# Mutating a minibinder against a DUF4174 domain-containing protein

The binder covers a patch where a tryptophan and an aspartate in loops lie alongside a helix near the target's C-terminus, which offers a methionine, a glutamine and several charged side chains. The target is a DUF4174 domain-containing protein from Aureimonas endophytica, possibly just one domain of it.

Target sequence: MLAALMLSTGGVSADPFGPLHWQKRLVVAFEGEPAGAVRRQEDLLPAAELRARDVVFVAVPRTGTTMVEGLGPINATSARRAYGIDPAAFTVLLIGKDGGVKRRSGSPIAAEALFSTIDAMPMRRQEMRKGS

Starting binder, 93 residues: SAAGYFEAIRFLYELLKAIAAALARGRHEDAVQFAEAARPYEDRLEREAEDEESRRIVREIRRAMRRLAEDPDSVSAERVEELARRFQRQFIL

Modelled complex:
């Protein structure tokens, strides 16, 4: 019942990460100027720290397809359209487990800023209190 | 437990969106049913709220859902959408 209520028809574009809702948080980095910004964003975020917080990092090329763990192929142009991303410039999104964009930046986000944002949320604080 | 608290956050948010959609379509019986289904999640979150803002939004949701269950015309779809947005902002990432 509740899962069916989460499946709504989109007015503009379908959510490309819908199957990951309530399973994963996302950091989605879209290629654009300046060159290398996606690699820099990825290098700032240690994999173990992402896994600890159920975060999947997604690098979206200018065109074509990218493979997303737990989901499969995602079309770059469709993903940009879904979030209104300018293909000329680097953009990174922090997306919550509900699929909502919590933060959008035109430059790489520092690990401390990103992780502290996640760790401040009641949902995450409860996870940490249980001794994990 | 963390699983129970996580589920309460998820399910309350999903129910609020469903209630707003039902009200927008004139589906009052569905909206009332969903509002009543939300009660255990409201209870859990109010009981375990760690700060006053979290507690305040949950209390406000509880009051709106009780009014809705008594009279579906007393709470608008737009009001429920506002509550859902505030809840999402406060609890979910």
């Amino acid at each position: 019942m509740l899962a069916a209520l989460m499946l709504s028809t989109g007015g503009v574009s379908a959510d490309p990460f819908g199957p990951l809702h309530w399973q994963k948080r996302l950091v989605v980095a879209f290629e654009g100027e300046p060159a290398g910004a996606v690699r820099r964003q990825e290098d700032l975020l240690p994999a173990a720290e992402l896994r600890a917080r159920d975060v999947v990092f997604v690098a979206v090329p200018r065109t074509g397809t990218t493979m997303v763990e737990g989901l499969g192929p995602i079309n770059a142009t469709s993903a940009r359209r879904a979030y209104g991303i300018d293909p000329a410039a680097f953009t990174v999104l922090l997306i919550g487990k509900d699929g909502g964009v919590k933060r959008r930046s035109g430059s790489p986000i520092a690990a401390e800023a990103l992780f502290s944002t996640i760790d401040a949320m009641p949902m995450r604080r409860q996870e940490m209190r249980k001794g994990s | 437990s963390a699983a129970g608290y996580f589920e309460a956050i998820r399910f309350l948010y999903e129910l609020l969106k469903a209630i707003a959609a039902a009200l927008a379509r004139g589906r009052h019986e569905d909206a009332v049913q969903f509002a009543e289904a939300a009660r255990p999640y409201e209870d859990r979150l109010e009981r375990e709220a760690e700060d006053e803002e979290s507690r305040r939004i949950v209390r406000e949701i509880r009051r709106a859902m009780r009014r809705l269950a008594e009279d579906p015309d007393s709470v608008s779809a737009e009001r429920v959408e506002e509550l859902a947005r505030r809840f999402q902002r406060q609890f979910i990432l």

All structures and binding effects here are computed, and none is measured. Each candidate carries mutations in the binder and is compared with the reference, the best design up to that point.

## E14M

If the E14M candidate were made, would it lose grip on the target? Yes, its grip is predicted to loosen. In the binder's first helix, E14 hydrogen-bonds to the target's W22. Methionine has similar reach but lacks the carboxylate, which may explain the loss, although the candidate has no reliable pose to inspect.

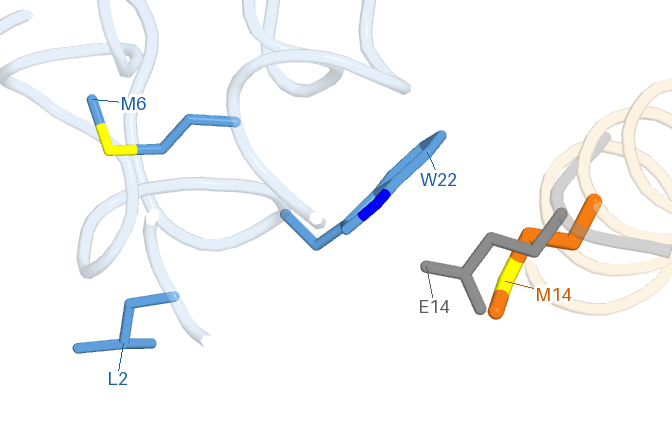
E14M near target L2, M6 and W22, with the old side chain in gray, the new one in orange and target residues in blue. Here and below, any dashes link polar atoms that lie close in one sampled model; only those that persist from model to model count as bonds in the text.

## I9E

Does I9E weaken or strengthen the binder's association with the target? It weakens it, by prediction. I9, also in the first helix, rests against the target's M123. The candidate's placement is uncertain, but a charged glutamate is probably a poor partner for that nonpolar side chain.

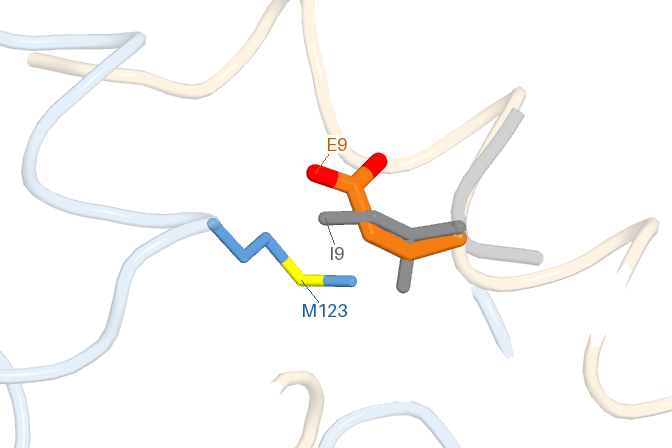
I9E beside target M123, with the candidate laid onto the earlier design's pose.

## A2W/F34Y

Compare A2W/F34Y with the reference: which binds more tightly? The candidate is predicted to, and it becomes the reference. Near the binder's N-terminus, W2 lies against the target's K130 as alanine did. Position 34, in the second helix, has no stable target contact with either side chain.

The pose shifts: binder Y5 reaches target K130, and binder F6 reaches target Q126 and E127. Meanwhile, binder E50 loses its salt bridge to R125, F91 its packing on P122, and I92 its backbone hydrogen bond to K102. Neither mutation can be credited alone.

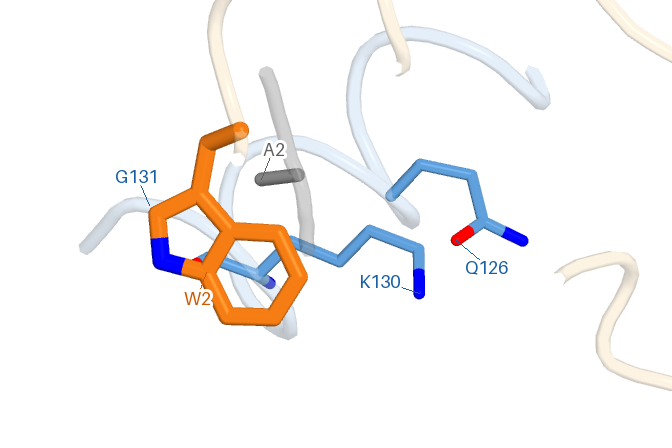
A2W with target Q126, K130 and G131.

## F91I

Would F91I cost the binder its grip? Yes, the computed grip loosens sharply. F91, in the binder's fourth helix, makes a backbone-to-backbone hydrogen bond with the target's M123. Isoleucine has the same backbone atoms, yet no dependable pose emerges, so the ring may help hold this segment in position.

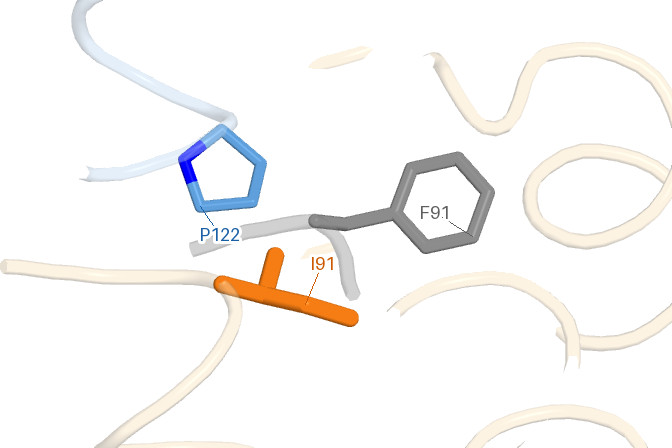
F91I next to target P122.

## F91M

Does F91M weaken or strengthen the association? It is predicted to weaken it greatly. Methionine is flexible and lacks isoleucine's branching, but the pose is again unresolved, leaving the backbone bond to target M123 in doubt. Together, these candidates suggest that position 91 needs phenylalanine's size or flat shape as well as its hydrophobicity.

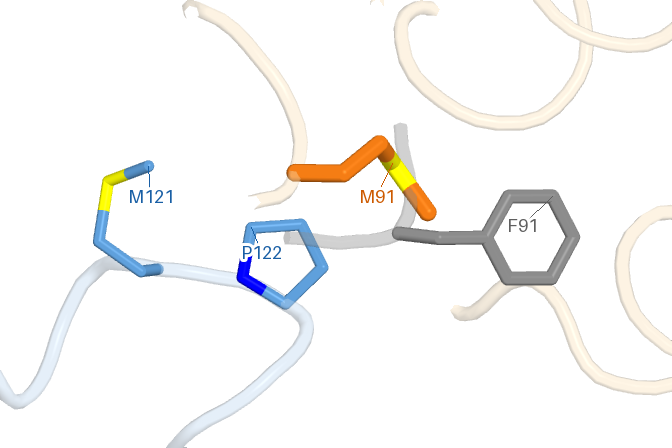
F91M next to target M121 and P122.

## E14Y

Which binds more tightly, E14Y or the reference? The reference does, by a wide predicted margin. Its E14 touches the target's M6 and W22 and hydrogen-bonds to the latter. Tyrosine can form hydrogen bonds too, but this candidate finds no convincing pose. With methionine also disfavored, glutamate's charge or bonding geometry seems to matter.

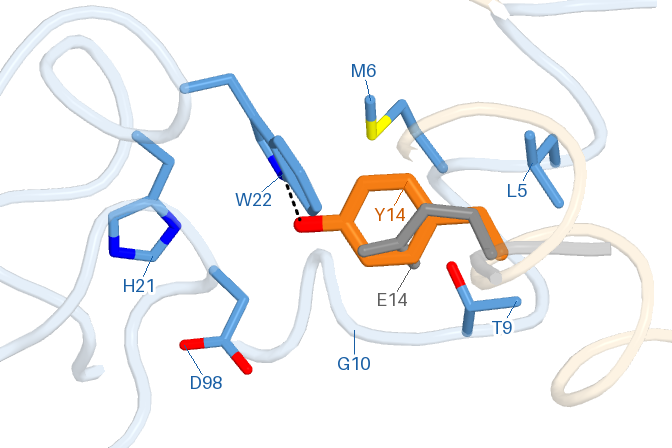
E14Y among target L5, M6, H21, W22 and D98.

## Y5L

If Y5L were made, would it lose grip? Yes, a looser grip is expected. Y5, in the binder's first helix, lies against the target's Q126 and K130. A broad ring with a polar tip plausibly suits those long polar side chains better than leucine does, though the candidate's pose is too uncertain to confirm this.

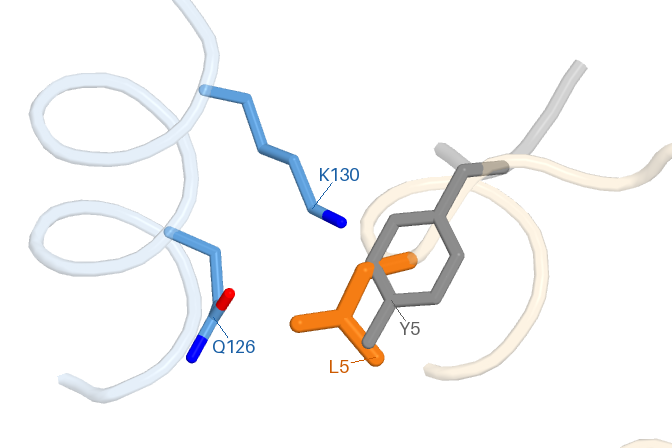
Y5L beside target Q126 and K130.

## L93V

Does L93V weaken or strengthen the association? It does neither appreciably in the prediction, so the reference stays. The binder's C-terminal L93 leans on the target's K102, whereas the shorter valine only grazes K102, A120, M121 and P122. Binder E14 also loses contact with target M6. Neither lost contact appears essential.

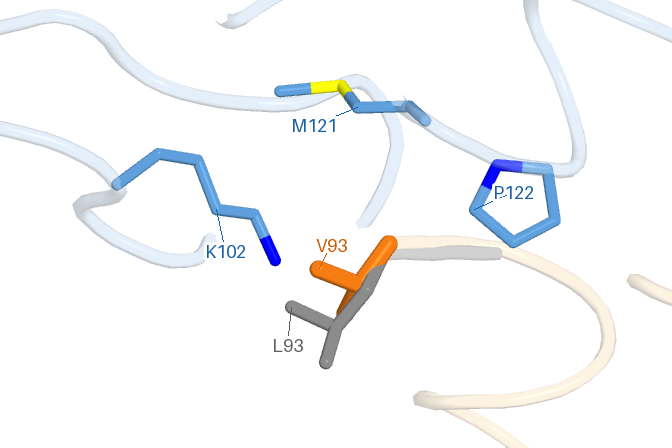
L93V with target K102, M121 and P122.

## R10Q

Compare R10Q with the reference: which holds the target more tightly? R10Q is predicted to, and it is carried forward. At this first-helix position, both arginine and glutamine sit against the target's W22. Binder E14 leaves target M6, and binder L93 leaves target K102. These contacts do not explain the gain, though shedding a positive charge may help near a surface rich in lysine and arginine.

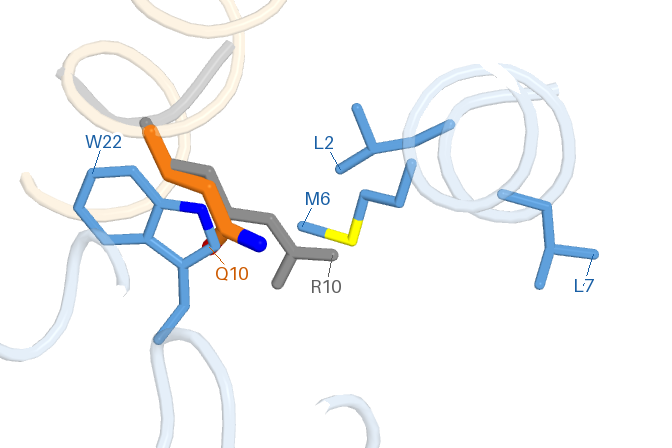
R10Q with target L2, M6, L7 and W22.

## W2A

Would W2A loosen the binder's grip? No, the modelled grip tightens, making this the new reference, with Y34 and Q10 retained. W2 packs against the target's K130 and hydrogen-bonds to its backbone, while the restored alanine merely brushes it. In exchange, binder E50 gains contact with target Q126, and the backbone of binder F91 hydrogen-bonds to that same glutamine. Removing the bulky ring may let the binder settle better along the target's helix.

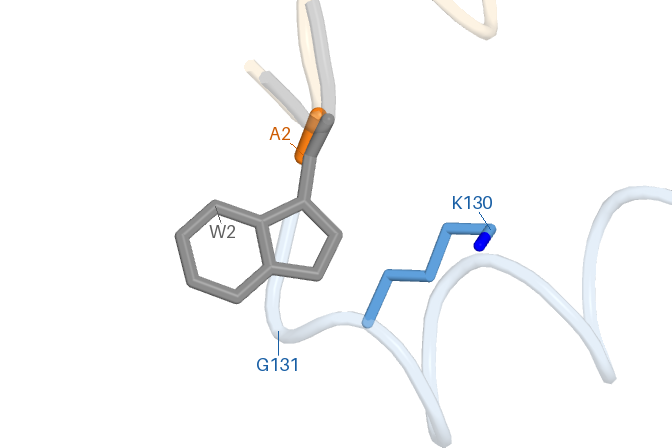
W2A near target K130 and G131.

## Q10I/E50Y

Does Q10I/E50Y weaken or strengthen the association? The calculation has it weakening greatly. I10 keeps the contact with the target's W22. In a binder loop, E50 forms salt bridges with the target's R129 and K130 and touches Q126; tyrosine packs against Q126 and R129 but cannot pair charges. Binder F6 also loses target S132, and binder F91 loses its backbone bond to Q126. The missing salt bridges are a plausible cause, but the two mutations are not separated.

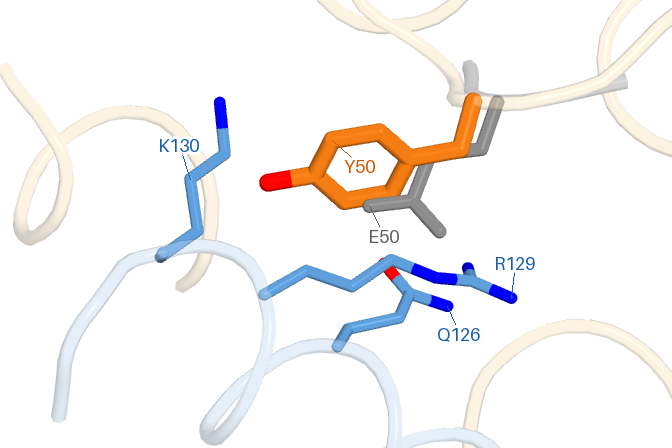
E50Y facing target Q126, R129 and K130.

## L15Y/E81R

Which binds more tightly, L15Y/E81R or the reference? The reference is far ahead in predicted binding. L15, in the binder's first helix, meets L5 in the target's N-terminal segment, whereas tyrosine meets target L7. Position 81, in the fourth helix, has no lasting target contact before or after its charge reversal. The lost leucine pairing may matter, but this candidate alone cannot assign the effect.

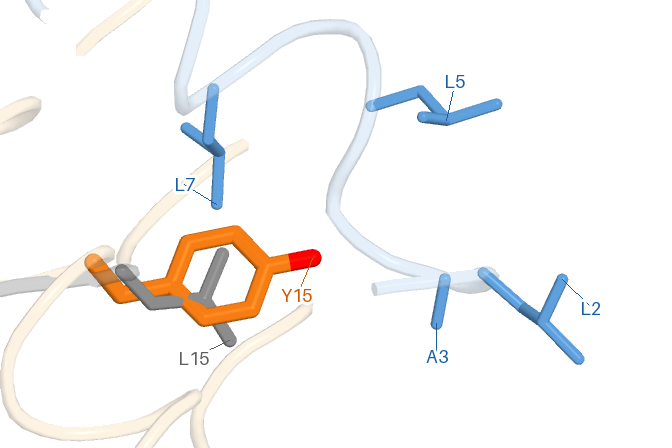
L15Y, from L15Y/E81R, with target L2, A3, L5 and L7.

## L15Y/I57V

If L15Y/I57V were made, would it lose grip? Yes, the prediction is for a looser hold. Binder Y15 gives up leucine's contact with target L5 and only skims L2. Position 57, in the third helix, makes no consistent target contact as isoleucine or valine. Binder A2 gains packing against target K130, apparently without making up the loss.

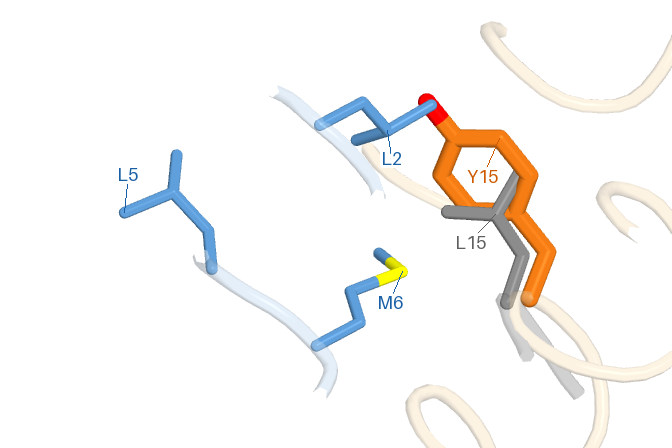
L15Y, from L15Y/I57V, with target L2, L5 and M6.

## L15Y

Does L15Y alone weaken or strengthen the association? It weakens it greatly in the model. Tyrosine keeps no stable target contact, the pose shifts, and binder F6 loses target S132. This mutation is therefore enough to produce a large predicted loss. The compact, nonpolar leucine probably fits against target L5 in a way that the longer, hydroxyl-tipped ring cannot.

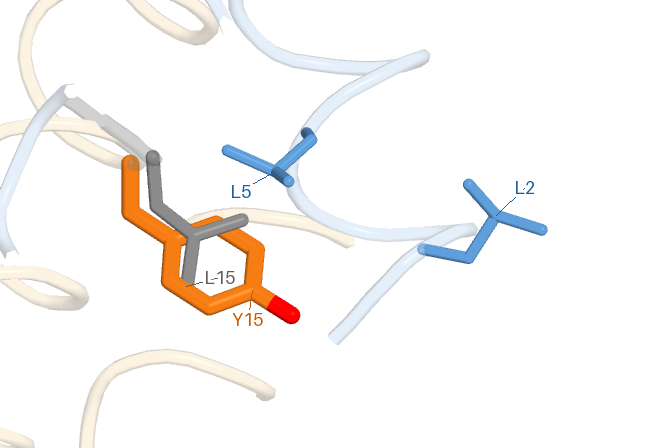
L15Y near target L2 and L5.

## I9V/L15Y

Compare I9V/L15Y with the reference: which binds more tightly? The reference is predicted to bind much more tightly. V9 preserves the contact with target M123, but Y15 loses target L5 and only grazes M1. At target Q126, binder Y5 loses a hydrogen bond and binder E50 trades packing for one. Binder A2 gains on target K130, while F6 leaves S132. Since L15Y alone fares similarly, little can be inferred about valine.

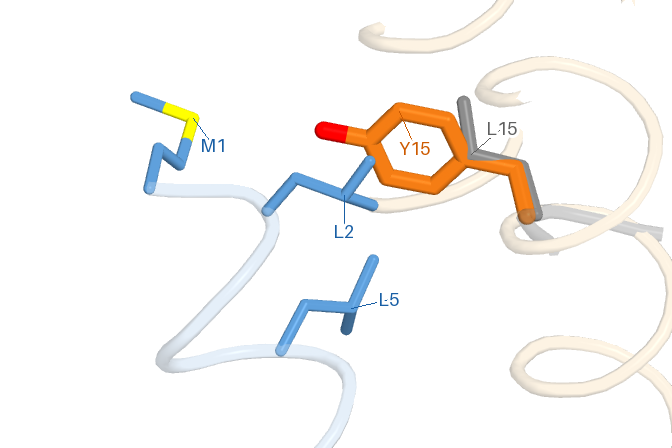
L15Y, from I9V/L15Y, with target M1, L2 and L5.

## A2L/F11N

Would A2L/F11N lose grip on the target? Yes, its computed grip loosens. Leucine at binder position 2 makes fuller contact with target K130. Further along the first helix, F11 packs against target L2, whereas the small, polar asparagine just brushes M1. Binder F6 loses target K130 and S132, and binder F91 loses its backbone bond to Q126. Added bulk at position 2 and lost hydrophobic contact at 11 could each contribute.

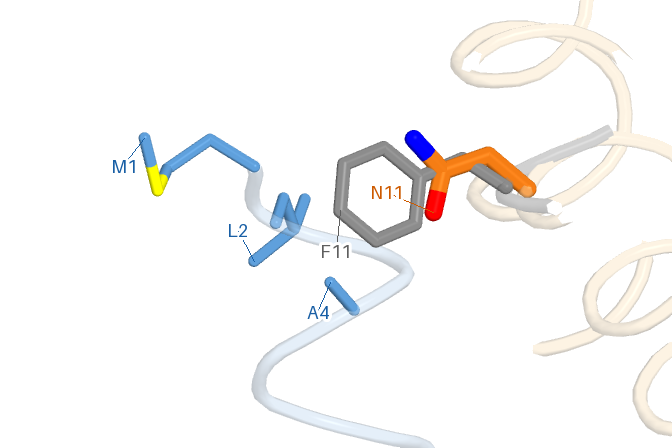
F11N, from A2L/F11N, with target M1, L2 and A4.

## F6Y

Does F6Y weaken or strengthen the association? It is expected to weaken it severely. From the first helix, F6 contacts the target's M123, Q126, E127, K130 and S132. Tyrosine keeps M123 and E127 and adds hydrogen bonds to K97 and E127, but leaves the rest. Binder Y5 loses its bond to target Q126 and its packing on K130, and binder E50 comes off Q126. Satisfying the added hydroxyl seems to draw the ring away from a better fit.

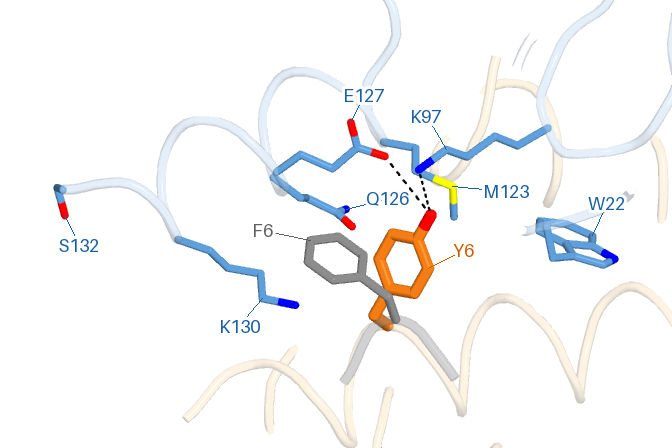
F6Y among target W22, K97, M123, Q126, E127, K130 and S132.

## R89K

Which binds more tightly, R89K or the reference? Neither; they look equivalent in the prediction, and R89 stays. Both side chains at this fourth-helix position make only glancing contact with the target's P122. Preserving the positive charge at such a marginal site plausibly disturbs little.

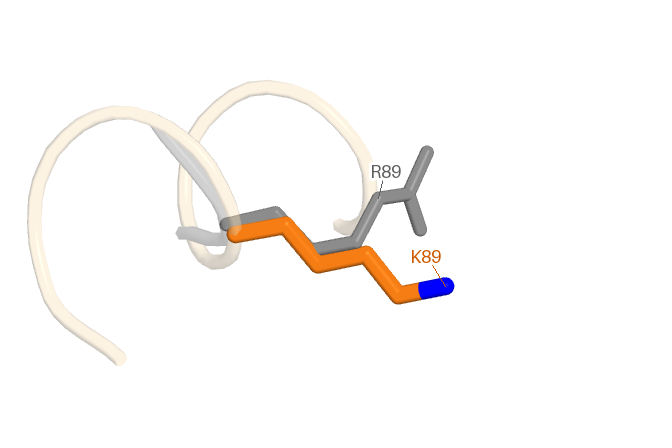
R89K, with no target residue close enough to be drawn.

## E81R

If E81R were made by itself, would it lose grip? No, its predicted grip stays about the same, and the reference is kept. Neither side chain holds a target contact, though binder F6 loses target S132. This points to L15Y as the main cause of the loss in L15Y/E81R, and suggests that the contact with S132 is dispensable.

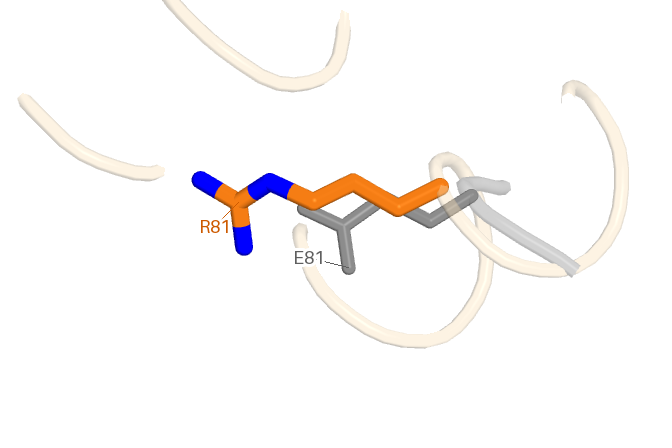
E81R, with no target residue near enough to be shown.

## What the target wants from a binder

The best design overall is the W2A candidate, which differs from the start only by R10Q/F34Y. It is predicted to bind far better than the starting binder, and its modelled interface is confidently placed. F34Y is never tested alone, so its share is unknown.

Final binder: SAAGYFEAIQFLYELLKAIAAALARGRHEDAVQYAEAARPYEDRLEREAEDEESRRIVREIRRAMRRLAEDPDSVSAERVEELARRFQRQFIL

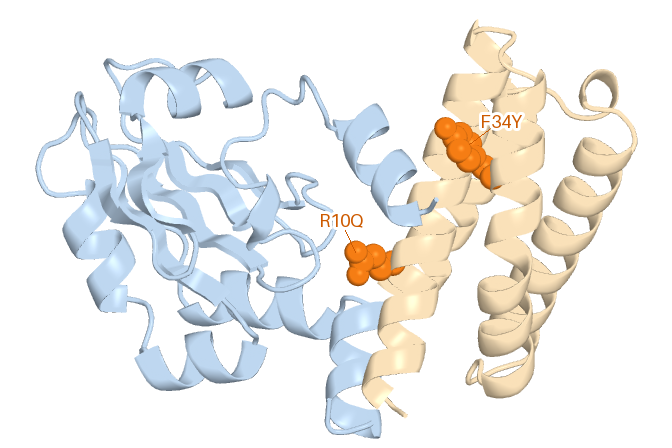
The whole final complex, with the target in pale blue, the binder in pale orange and the side chains that differ from the start as orange spheres.

The predictions favor a first helix that matches each part of the target's surface. Against the target's C-terminal helix, that means tyrosine at binder position 5, phenylalanine at 6, a nonpolar residue at 9 and a small alanine at 2. Around target W22, they favor glutamine over arginine at binder position 10 and a hydrogen-bonding glutamate at 14, with the untested Y13 packed alongside. Binder F11 and L15 supply nonpolar partners for target L2 and L5, with firmer evidence for L15.

Elsewhere, the favored design keeps binder E50 paired with target R129 and K130, although E50 is only changed together with another residue. Binder F91 and I92 bond through their backbones to target M123, and binder Q88 hydrogen-bonds to target D98. Positions 81, 89 and 93 tolerate the substitutions tried.

The predictions argue against tyrosine at binder positions 6, 14 or 15, leucine at 5, glutamate at 9, methionine at 14, and isoleucine or methionine at 91. They also caution against chasing individual contacts: both W2 and Y6 add hydrogen bonds, yet the simpler alanine and phenylalanine give tighter predicted binding.